# Mutating a minibinder against a Rotaria F-box protein

The target is an F-box domain-containing protein from Rotaria, possibly just one domain of it.

Target sequence: MNNMNIEHKWVQLFDLPDEILMIIFKKLENIDVLYSLWGINTRFDKILHDSIFTSSLTLLQCLSNCFICPLPDTILDRFCLQILSQIRLKIKWLEIESSSMERILLAAEYSNLCGLGIYNITEDVAIRLFIGKKINFNCFYL

Starting binder: MTIEELFKEYLKFRKKVKEAKKSGELTPEQEKEIEKDASEILEKLLEIGDDDSSHSDKLGKIALLYLLLPYLSPEENKRVSDAVIKIIQSN

Predicted complex (target, then binder):
Amino acid sequence: MNNMNIEHKWVQLFDLPDEILMIIFKKLENIDVLYSLWGINTRFDKILHDSIFTSSLTLLQCLSNCFICPLPDTILDRFCLQILSQIRLKIKWLEIESSSMERILLAAEYSNLCGLGIYNITEDVAIRLFIGKKINFNCFYL
Amino acid sequence: MTIEELFKEYLKFRKKVKEAKKSGELTPEQEKEIEKDASEILEKLLEIGDDDSSHSDKLGKIALLYLLLPYLSPEENKRVSDAVIKIIQSN
Repeated sequence: MNNMNIEHKWVQLFDLPDEILMIIFKKLENIDVLYSLWGINTRFDKILHDSIFTSSLTLLQCLSNCFICPLPDTILDRFCLQILSQIRLKIKWLEIESSSMERILLAAEYSNLCGLGIYNITEDVAIRLFIGKKINFNCFYL
Repeated sequence: MTIEELFKEYLKFRKKVKEAKKSGELTPEQEKEIEKDASEILEKLLEIGDDDSSHSDKLGKIALLYLLLPYLSPEENKRVSDAVIKIIQSN
């Protein structure tokens, strides 16, 4: 009497038809699907290039009560260094948190972008974008 | 006029809005003036060309466009969105 092989669960996922994988992946957030499955194999990469997964990306965390936070650096690194450049032509809508704005917008050329949402934009964020330019933000009126 | 100079204009505009709100609710005349002042900054910002701009200038322009949004009429949302996309896609 032979019992289950622990590795058997991973083989079962890979054995599913592409249409079934699409249904399963669609129930997850696009960012989670791309982060977790990108680069496992060429079959999954081909599936993940579908516009269902790539056309609308929300590269931020939404905590309870709608607090908007940036992605952790480890996740942001993988998107900015690997994933975004590979799918850049398929991204149509992008939502980001302002502290990640510079890294995300410089990570790729988004030639087909139709819209951009930026959360938590503040005057301090805008000032920090100029710091490397030796720009003096003295108050004109005090 | 540079993006930096327009950001300084925005900061002066913001100070005026804060001072106006200290006395209570804005009058319709004050709301109209605030919207006009924001729209004037927007028009100057849109006149700045995006080609050959540094990445810092492009990001600063995008940030300023988003900072202006709450003071603009809703009809200008499309103009701002289109301007942001144009900046992202410029060389």

Every structure and binding outcome here is predicted by computation, not measured.

## Step 1: L11D and I62M

What happens with L11D in binder helix 1 and I62M in helix 3? Predicted binding is much weaker, and the starting design remains the running best.

Binder Leu11 originally packs against target Glu123, and binder Ile62 against target Met101. The variant has no reliable pose. Aspartate may repel Glu123, but the two mutations cannot be judged separately.

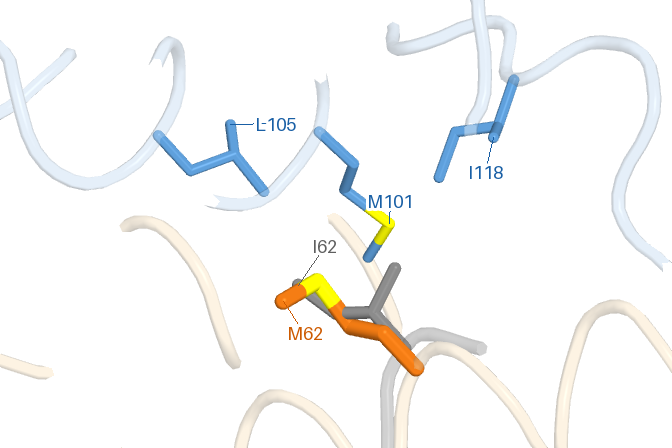
I62M near target Met101, Leu105 and Ile118, with the old side chain gray, the new one orange and target residues blue. The close-ups each come from a single predicted structure, whose polar contacts are dashed; only those that persist from model to model count as bonds in the text.

## Step 2: L67N and I88R

How does the binder fare with L67N in helix 3 and I88R in helix 4? The calculation strongly disfavors the pair, which is dropped.

Binder Leu67 normally lies against target Ile121, Thr122 and Glu123, and binder Ile88 against target Tyr110, Leu113 and Leu116. No dependable complex emerges, plausibly because polar groups replace two hydrophobic contacts.

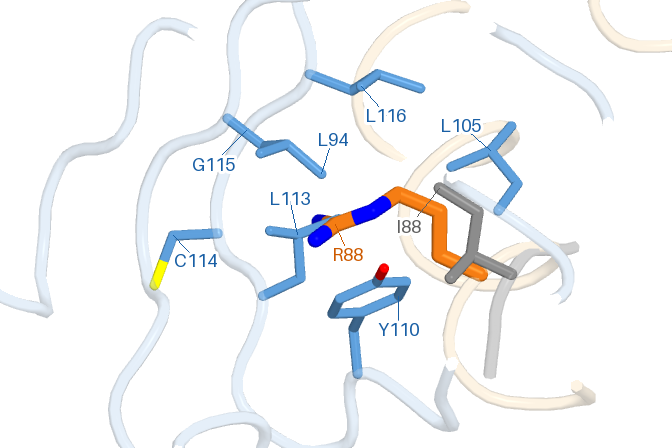
I88R, overlaid on the earlier pose, near target Tyr110, Leu113 and Leu116.

## Step 3: K8E and L67F

What follows from K8E in helix 1 together with L67F? Predicted binding falls sharply, so neither is kept.

Binder Lys8 only grazes target Asn136, whereas binder Leu67 is well packed. Phenylalanine stays hydrophobic but may be too bulky here. With the pose uncertain and a charge also reversed, that remains an inference.

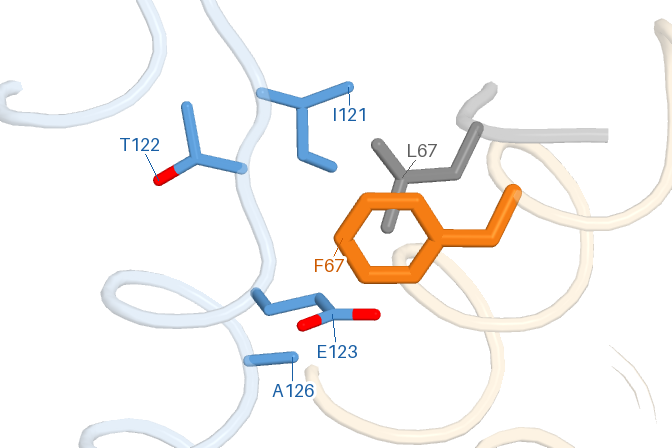
L67F beside target Ile121, Thr122, Glu123 and Ala126.

## Step 4: I62W and S81Y

What is the effect of two aromatics, I62W and S81Y? They are heavily disfavored by the calculation and discarded.

In the running best, binder Ile62 meets target Met101, and binder Ser81, in helix 4, just brushes target Cys114. The variant cannot be placed confidently. Either large ring could crowd the interface.

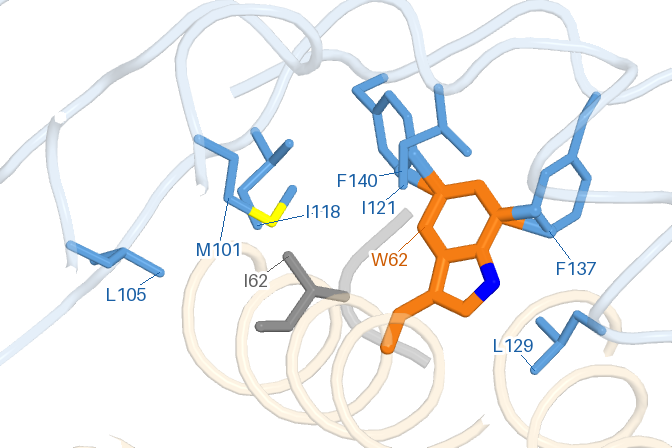
I62W among target Met101, Leu105, Ile118 and Leu129.

## Step 5: K8Q, R14K and E33Q

How do K8Q and R14K in helix 1 perform with E33Q in helix 2? Predicted binding is stronger, and this becomes the running best.

Binder Lys14 keeps the arginine's salt bridge to target Glu123 and also packs against it, while binder Tyr10 gains a hydrogen bond to the same glutamate. Binder Leu59 trades target Met101 for Leu106. Neither new glutamine holds a steady contact. A better fit around Glu123 may explain the gain, though no mutation is isolated.

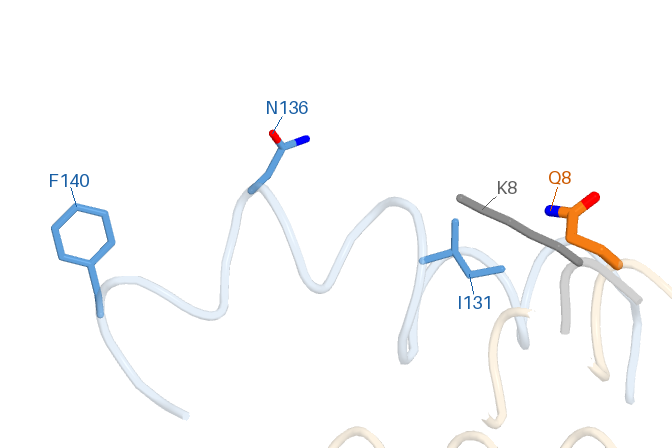
K8Q near target Ile131, Asn136 and Phe140.

## Step 6: K14H, D57G and Y66R

What comes of K14H combined with D57G and Y66R in helix 3? The calculation disfavors them by a wide margin, leaving the running best unchanged.

No trustworthy pose results. Histidine, mostly uncharged, is a poor substitute in binder Lys14's salt bridge, and glycine can destabilize a helix. Arginine replaces binder Tyr66, which packs on target Ile118 and Ile121 and hydrogen-bonds to the Leu116 backbone. Any of these could matter.

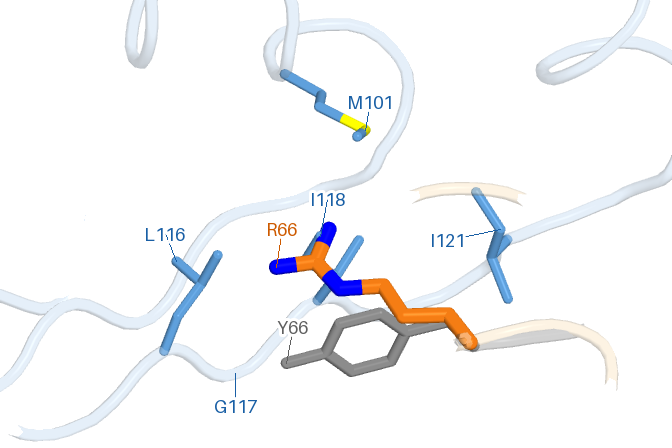
Y66R, overlaid on the earlier pose, near target Leu116, Ile118 and Ile121.

## Step 7: S81Q and I88L

Where do S81Q and I88L, both in helix 4, leave the design? The calculation favors the pair, making it the new running best.

Binder Ser81 has no steady contact, but the longer glutamine hydrogen-bonds to the backbone of target Leu116. Binder position 88 stays hydrophobic and shifts from target Leu113 and Leu116 to Leu105. The new bond, the repacking or both may contribute.

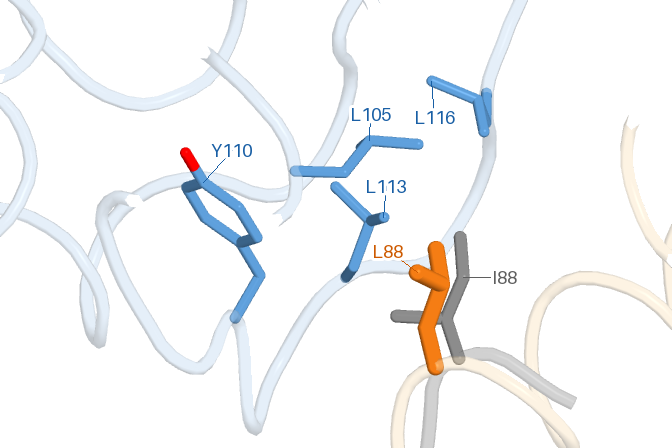
I88L among target Leu105, Tyr110, Leu113 and Leu116.

## Step 8: V84A

What does V84A, in helix 4, do alone? Predicted binding strengthens, and the mutation joins the running best.

Binder Val84 packs against target Leu116, which alanine scarcely reaches, but binder Ile85 now packs there instead. Binder Ser56 loses its hydrogen bond to the target Leu129 backbone. Alanine suits helices and may let this one settle better against the target's strand.

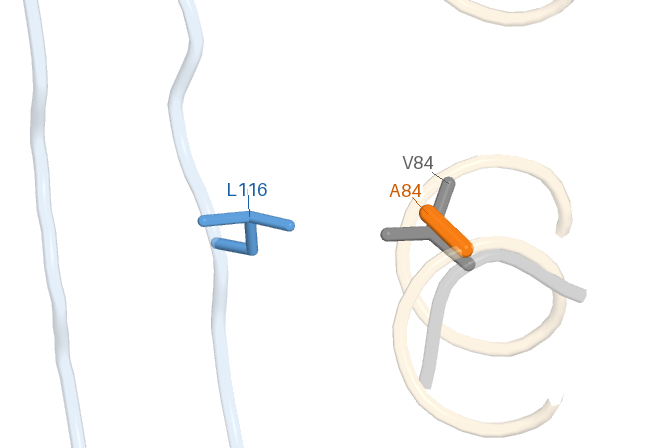
V84A beside target Leu116.

## Step 9: L67K

How does the calculation respond to L67K by itself? It strongly disfavors the mutation, so leucine stays.

Binder Lys67 packs on target Ile121 and hydrogen-bonds to its backbone, but gives up Thr122 and Glu123 and forms no salt bridge. Binder Tyr10 also loses target Glu123, and binder Phe7 loses target Ile127. Leucine therefore seems to support the seating of helix 1 as well as its own contacts.

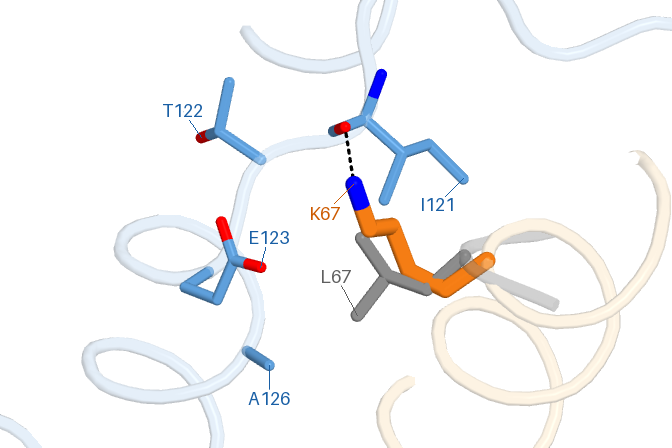
L67K beside target Ile121, Thr122, Glu123 and Ala126.

## Step 10: Q8M and I85S

What results from Q8M in helix 1 and I85S in helix 4? Predicted binding is weaker, and both are set aside.

Binder Gln8 now packs on target Phe140, a contact methionine loses. Serine exchanges binder Ile85's packing along target Leu113 to Leu116 for a hydrogen bond to the Cys114 backbone. Binder Gln89 also loses its bonds to the target Tyr110 and Ser111 backbone. These losses probably outweigh the new contacts.

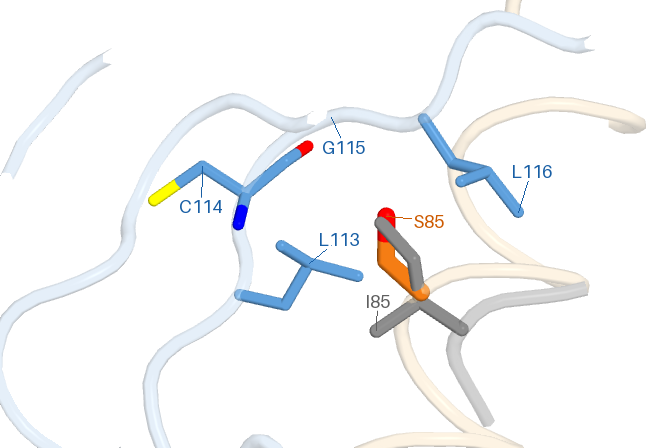
I85S alongside target Leu113, Cys114, Gly115 and Leu116.

## Step 11: L59Q, G60A and L67H

How does helix 3 respond to L59Q, G60A and L67H? Predicted binding drops steeply, and the running best stands.

Binder Leu59 ordinarily nestles among target Glu102, Leu105, Leu106 and Leu129, while binder Gly60 skims target Leu129 and Phe130. The variant has no convincing pose. Making both Leu59 and Leu67 more polar is a likely cause, and alanine's share is unknown.

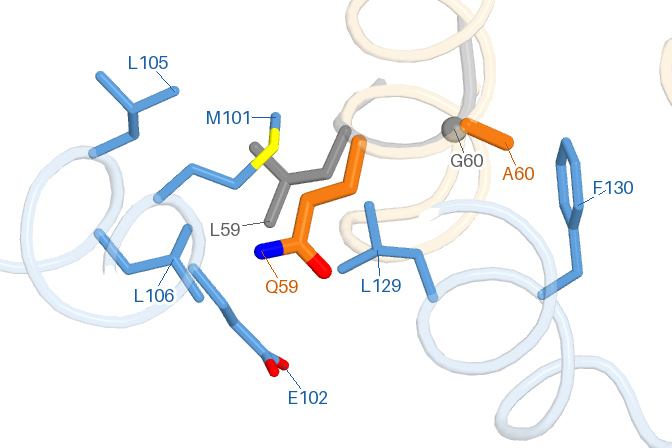
L59Q and G60A, overlaid on the earlier pose, near target Leu105, Leu106, Leu129 and Phe130.

## Step 12: Y10F

What happens when Y10F removes a hydroxyl from helix 1? Predicted binding is essentially unchanged, and the running best keeps tyrosine.

Binder Tyr10 packs on target Glu123 and hydrogen-bonds to it, whereas phenylalanine makes only glancing contact. The bond appears dispensable, perhaps because water can replace it.

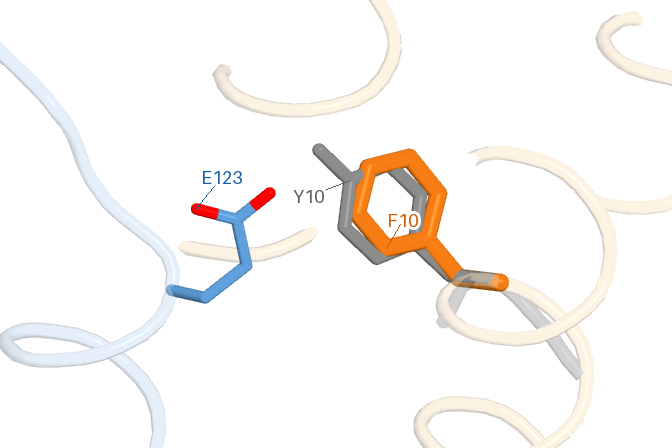
Y10F beside target Glu123.

## Step 13: F7W and H55Y

What do F7W in helix 1 and H55Y in helix 3 bring? The calculation neither favors nor disfavors them, so they are not adopted.

Binder Trp7 retains phenylalanine's packing on target Ala126, Ile127 and Phe130, adds Glu123 and Phe140, and hydrogen-bonds to the Phe140 backbone. Binder Gln8 loses its packing on Phe140. Binder Tyr55 meets target Leu106, as histidine does. Both rings seem tolerated, but the extra contacts bring no clear gain.

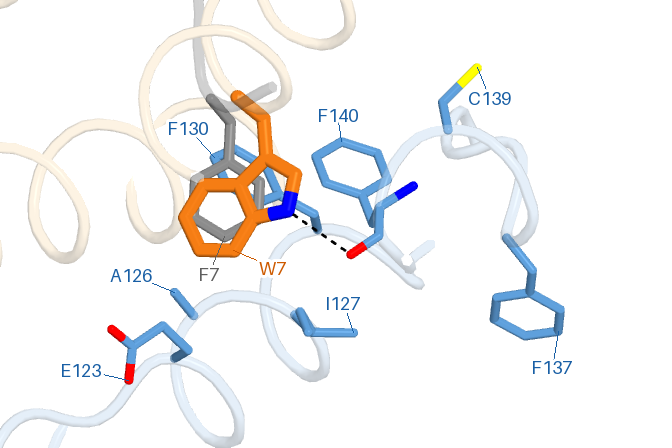
F7W among target Ala126, Ile127, Phe130 and Phe140.

## Step 14: L11F and Y66L

How do L11F and Y66L fare together? The pair is strongly disfavored by the calculation and left behind.

Binder Phe11 keeps leucine's contact with target Glu123 but swaps Tyr141 for Ile127. Binder Leu66 still packs on target Ile118 and Ile121, yet cannot make tyrosine's hydrogen bond to the Leu116 backbone. Binder Phe7, Leu59 and Ile85 each lose a contact while others form, suggesting a shift that either mutation could cause.

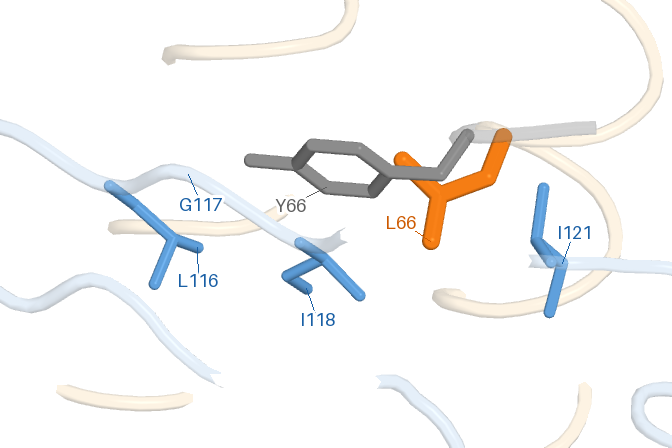
Y66L near target Leu116, Gly117, Ile118 and Ile121.

## Step 15: D57N, Y66F and L67A

What is the outcome of D57N, Y66F and L67A in helix 3? Predicted binding is far weaker, and none is retained.

Binder Asp57's salt bridge to target Lys133, present in the running best, becomes a hydrogen bond. Binder Phe66 packs along target Leu116 to Ile118 without the backbone bond, and binder Ala67 hardly reaches target Ile121. Binder Tyr10 and Lys14 lose their bonds to target Glu123. This echoes step 9 and suggests a role for position 67, without proving it.

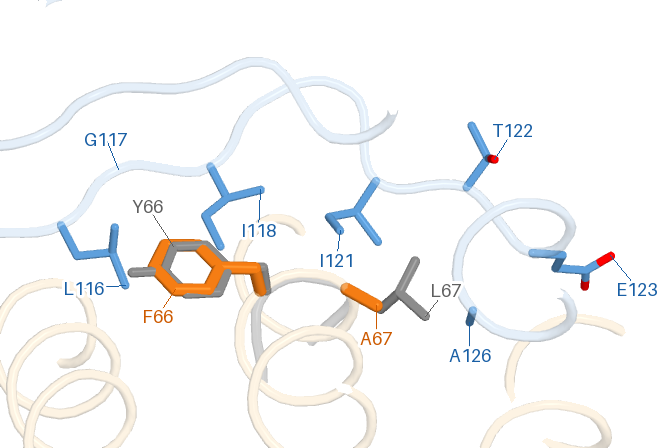
Y66F and L67A near target Leu116, Ile118, Ile121 and Glu123.

## Step 16: L59I, Q81E and L88M

What follows from L59I in helix 3 with Q81E and L88M in helix 4? The calculation disfavors this set, so the running best holds.

Binder Ile59 loses target Leu105 and Leu106. Binder Glu81 loses target Leu116, plausibly because a carboxylate cannot donate a hydrogen bond as glutamine can. Binder Met88 keeps target Leu105 and adds Tyr110 and Leu113, but binder Gln89 loses its backbone bonds. Methionine's wider reach apparently does not compensate.

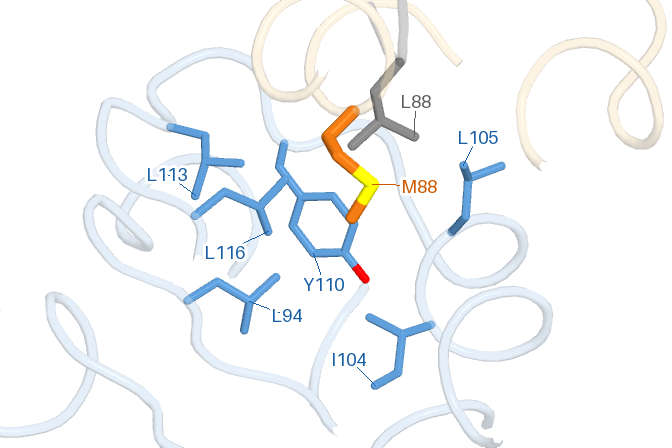
L88M among target Leu105, Tyr110, Leu113 and Leu116.

## Step 17: G60S, L67V and Q89D

How does the design fare with G60S, L67V and Q89D? Predicted binding weakens greatly, and all three are dropped.

Binder Ser60 gains packing on target Phe130, but the shorter binder Val67 reaches only target Ile121 and Thr122, missing Glu123. At the end of helix 4, binder Asp89 lacks glutamine's hydrogen bonds to the target Tyr110 and Ser111 backbone. Binder Ile85 also loses target Leu116. Several losses may add up.

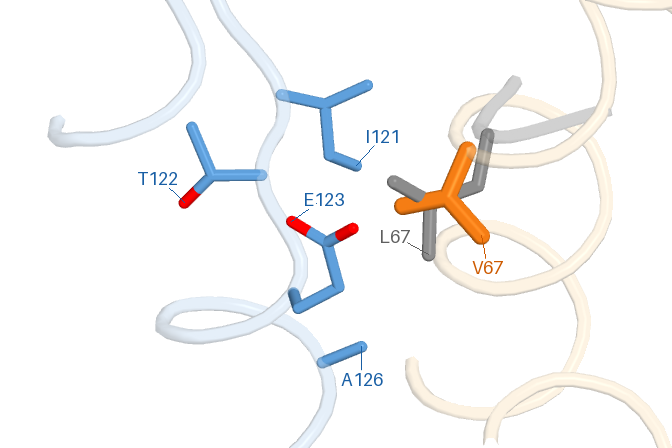
L67V beside target Ile121, Thr122, Glu123 and Ala126.

## Step 18: F7E and A63I

What happens with F7E in helix 1 and A63I in helix 3? The calculation strongly disfavors them, and they are not kept.

Binder Phe7 normally covers target Ala126, Ile127 and Phe130, and binder Ala63 sits against Ala126. The variant finds no reliable pose. Glutamate would put charge on a hydrophobic patch, and isoleucine may overfill a tight space.

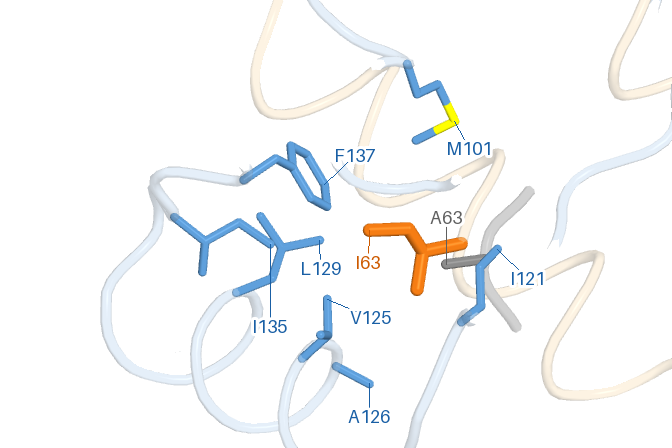
A63I among target Ile121, Val125, Ala126 and Leu129.

## What this target wants from a binder

The overall best is the step 8 design, carrying K8Q, R14K, E33Q, S81Q, V84A and I88L. Its modelled interface is confident, and its predicted binding is much stronger than the starting design's.

Final binder: MTIEELFQEYLKFKKKVKEAKKSGELTPEQEKQIEKDASEILEKLLEIGDDDSSHSDKLGKIALLYLLLPYLSPEENKRVQDAAIKILQSN

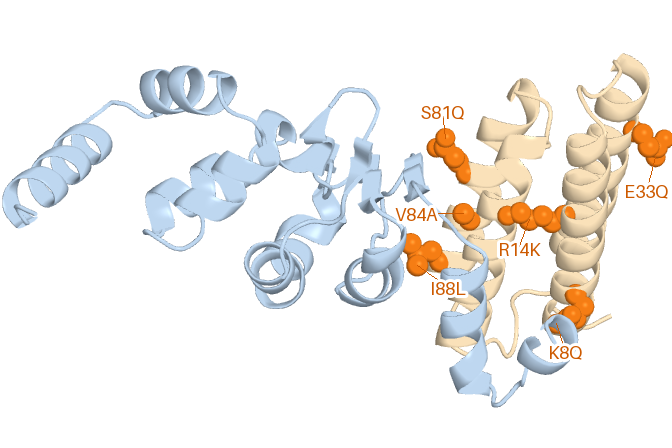
The final complex, with the target pale blue, the binder pale orange and mutated side chains as orange spheres.

The predictions favor a hydrophobic core spread over three binder helices: an aromatic at position 7 against target Ile127 and Phe130, Leu59 against target Leu105 and Leu129, Ile85 along target Leu113 to Leu116, and Leu88 against target Leu105. The strongest case is for binder Leu67, against target Ile121 to Glu123. Every variant replacing it is strongly disfavored, although only lysine is tested alone. Alanine is favored over valine at binder position 84.

Around this core, the favored design uses binder Tyr66, Gln81 and Gln89 to hydrogen-bond to the target's backbone. Binder Lys14 pairs with target Glu123, and binder Asp57 with target Lys133, while the hydroxyl of binder Tyr10 appears optional.

The calculations argue against polar or charged residues at the hydrophobic positions, acids in place of binder Gln81 or Gln89, and extra bulk at binder positions 62 and 63. Most of these cautions come from combined mutations, so they are less certain than the single-mutation results.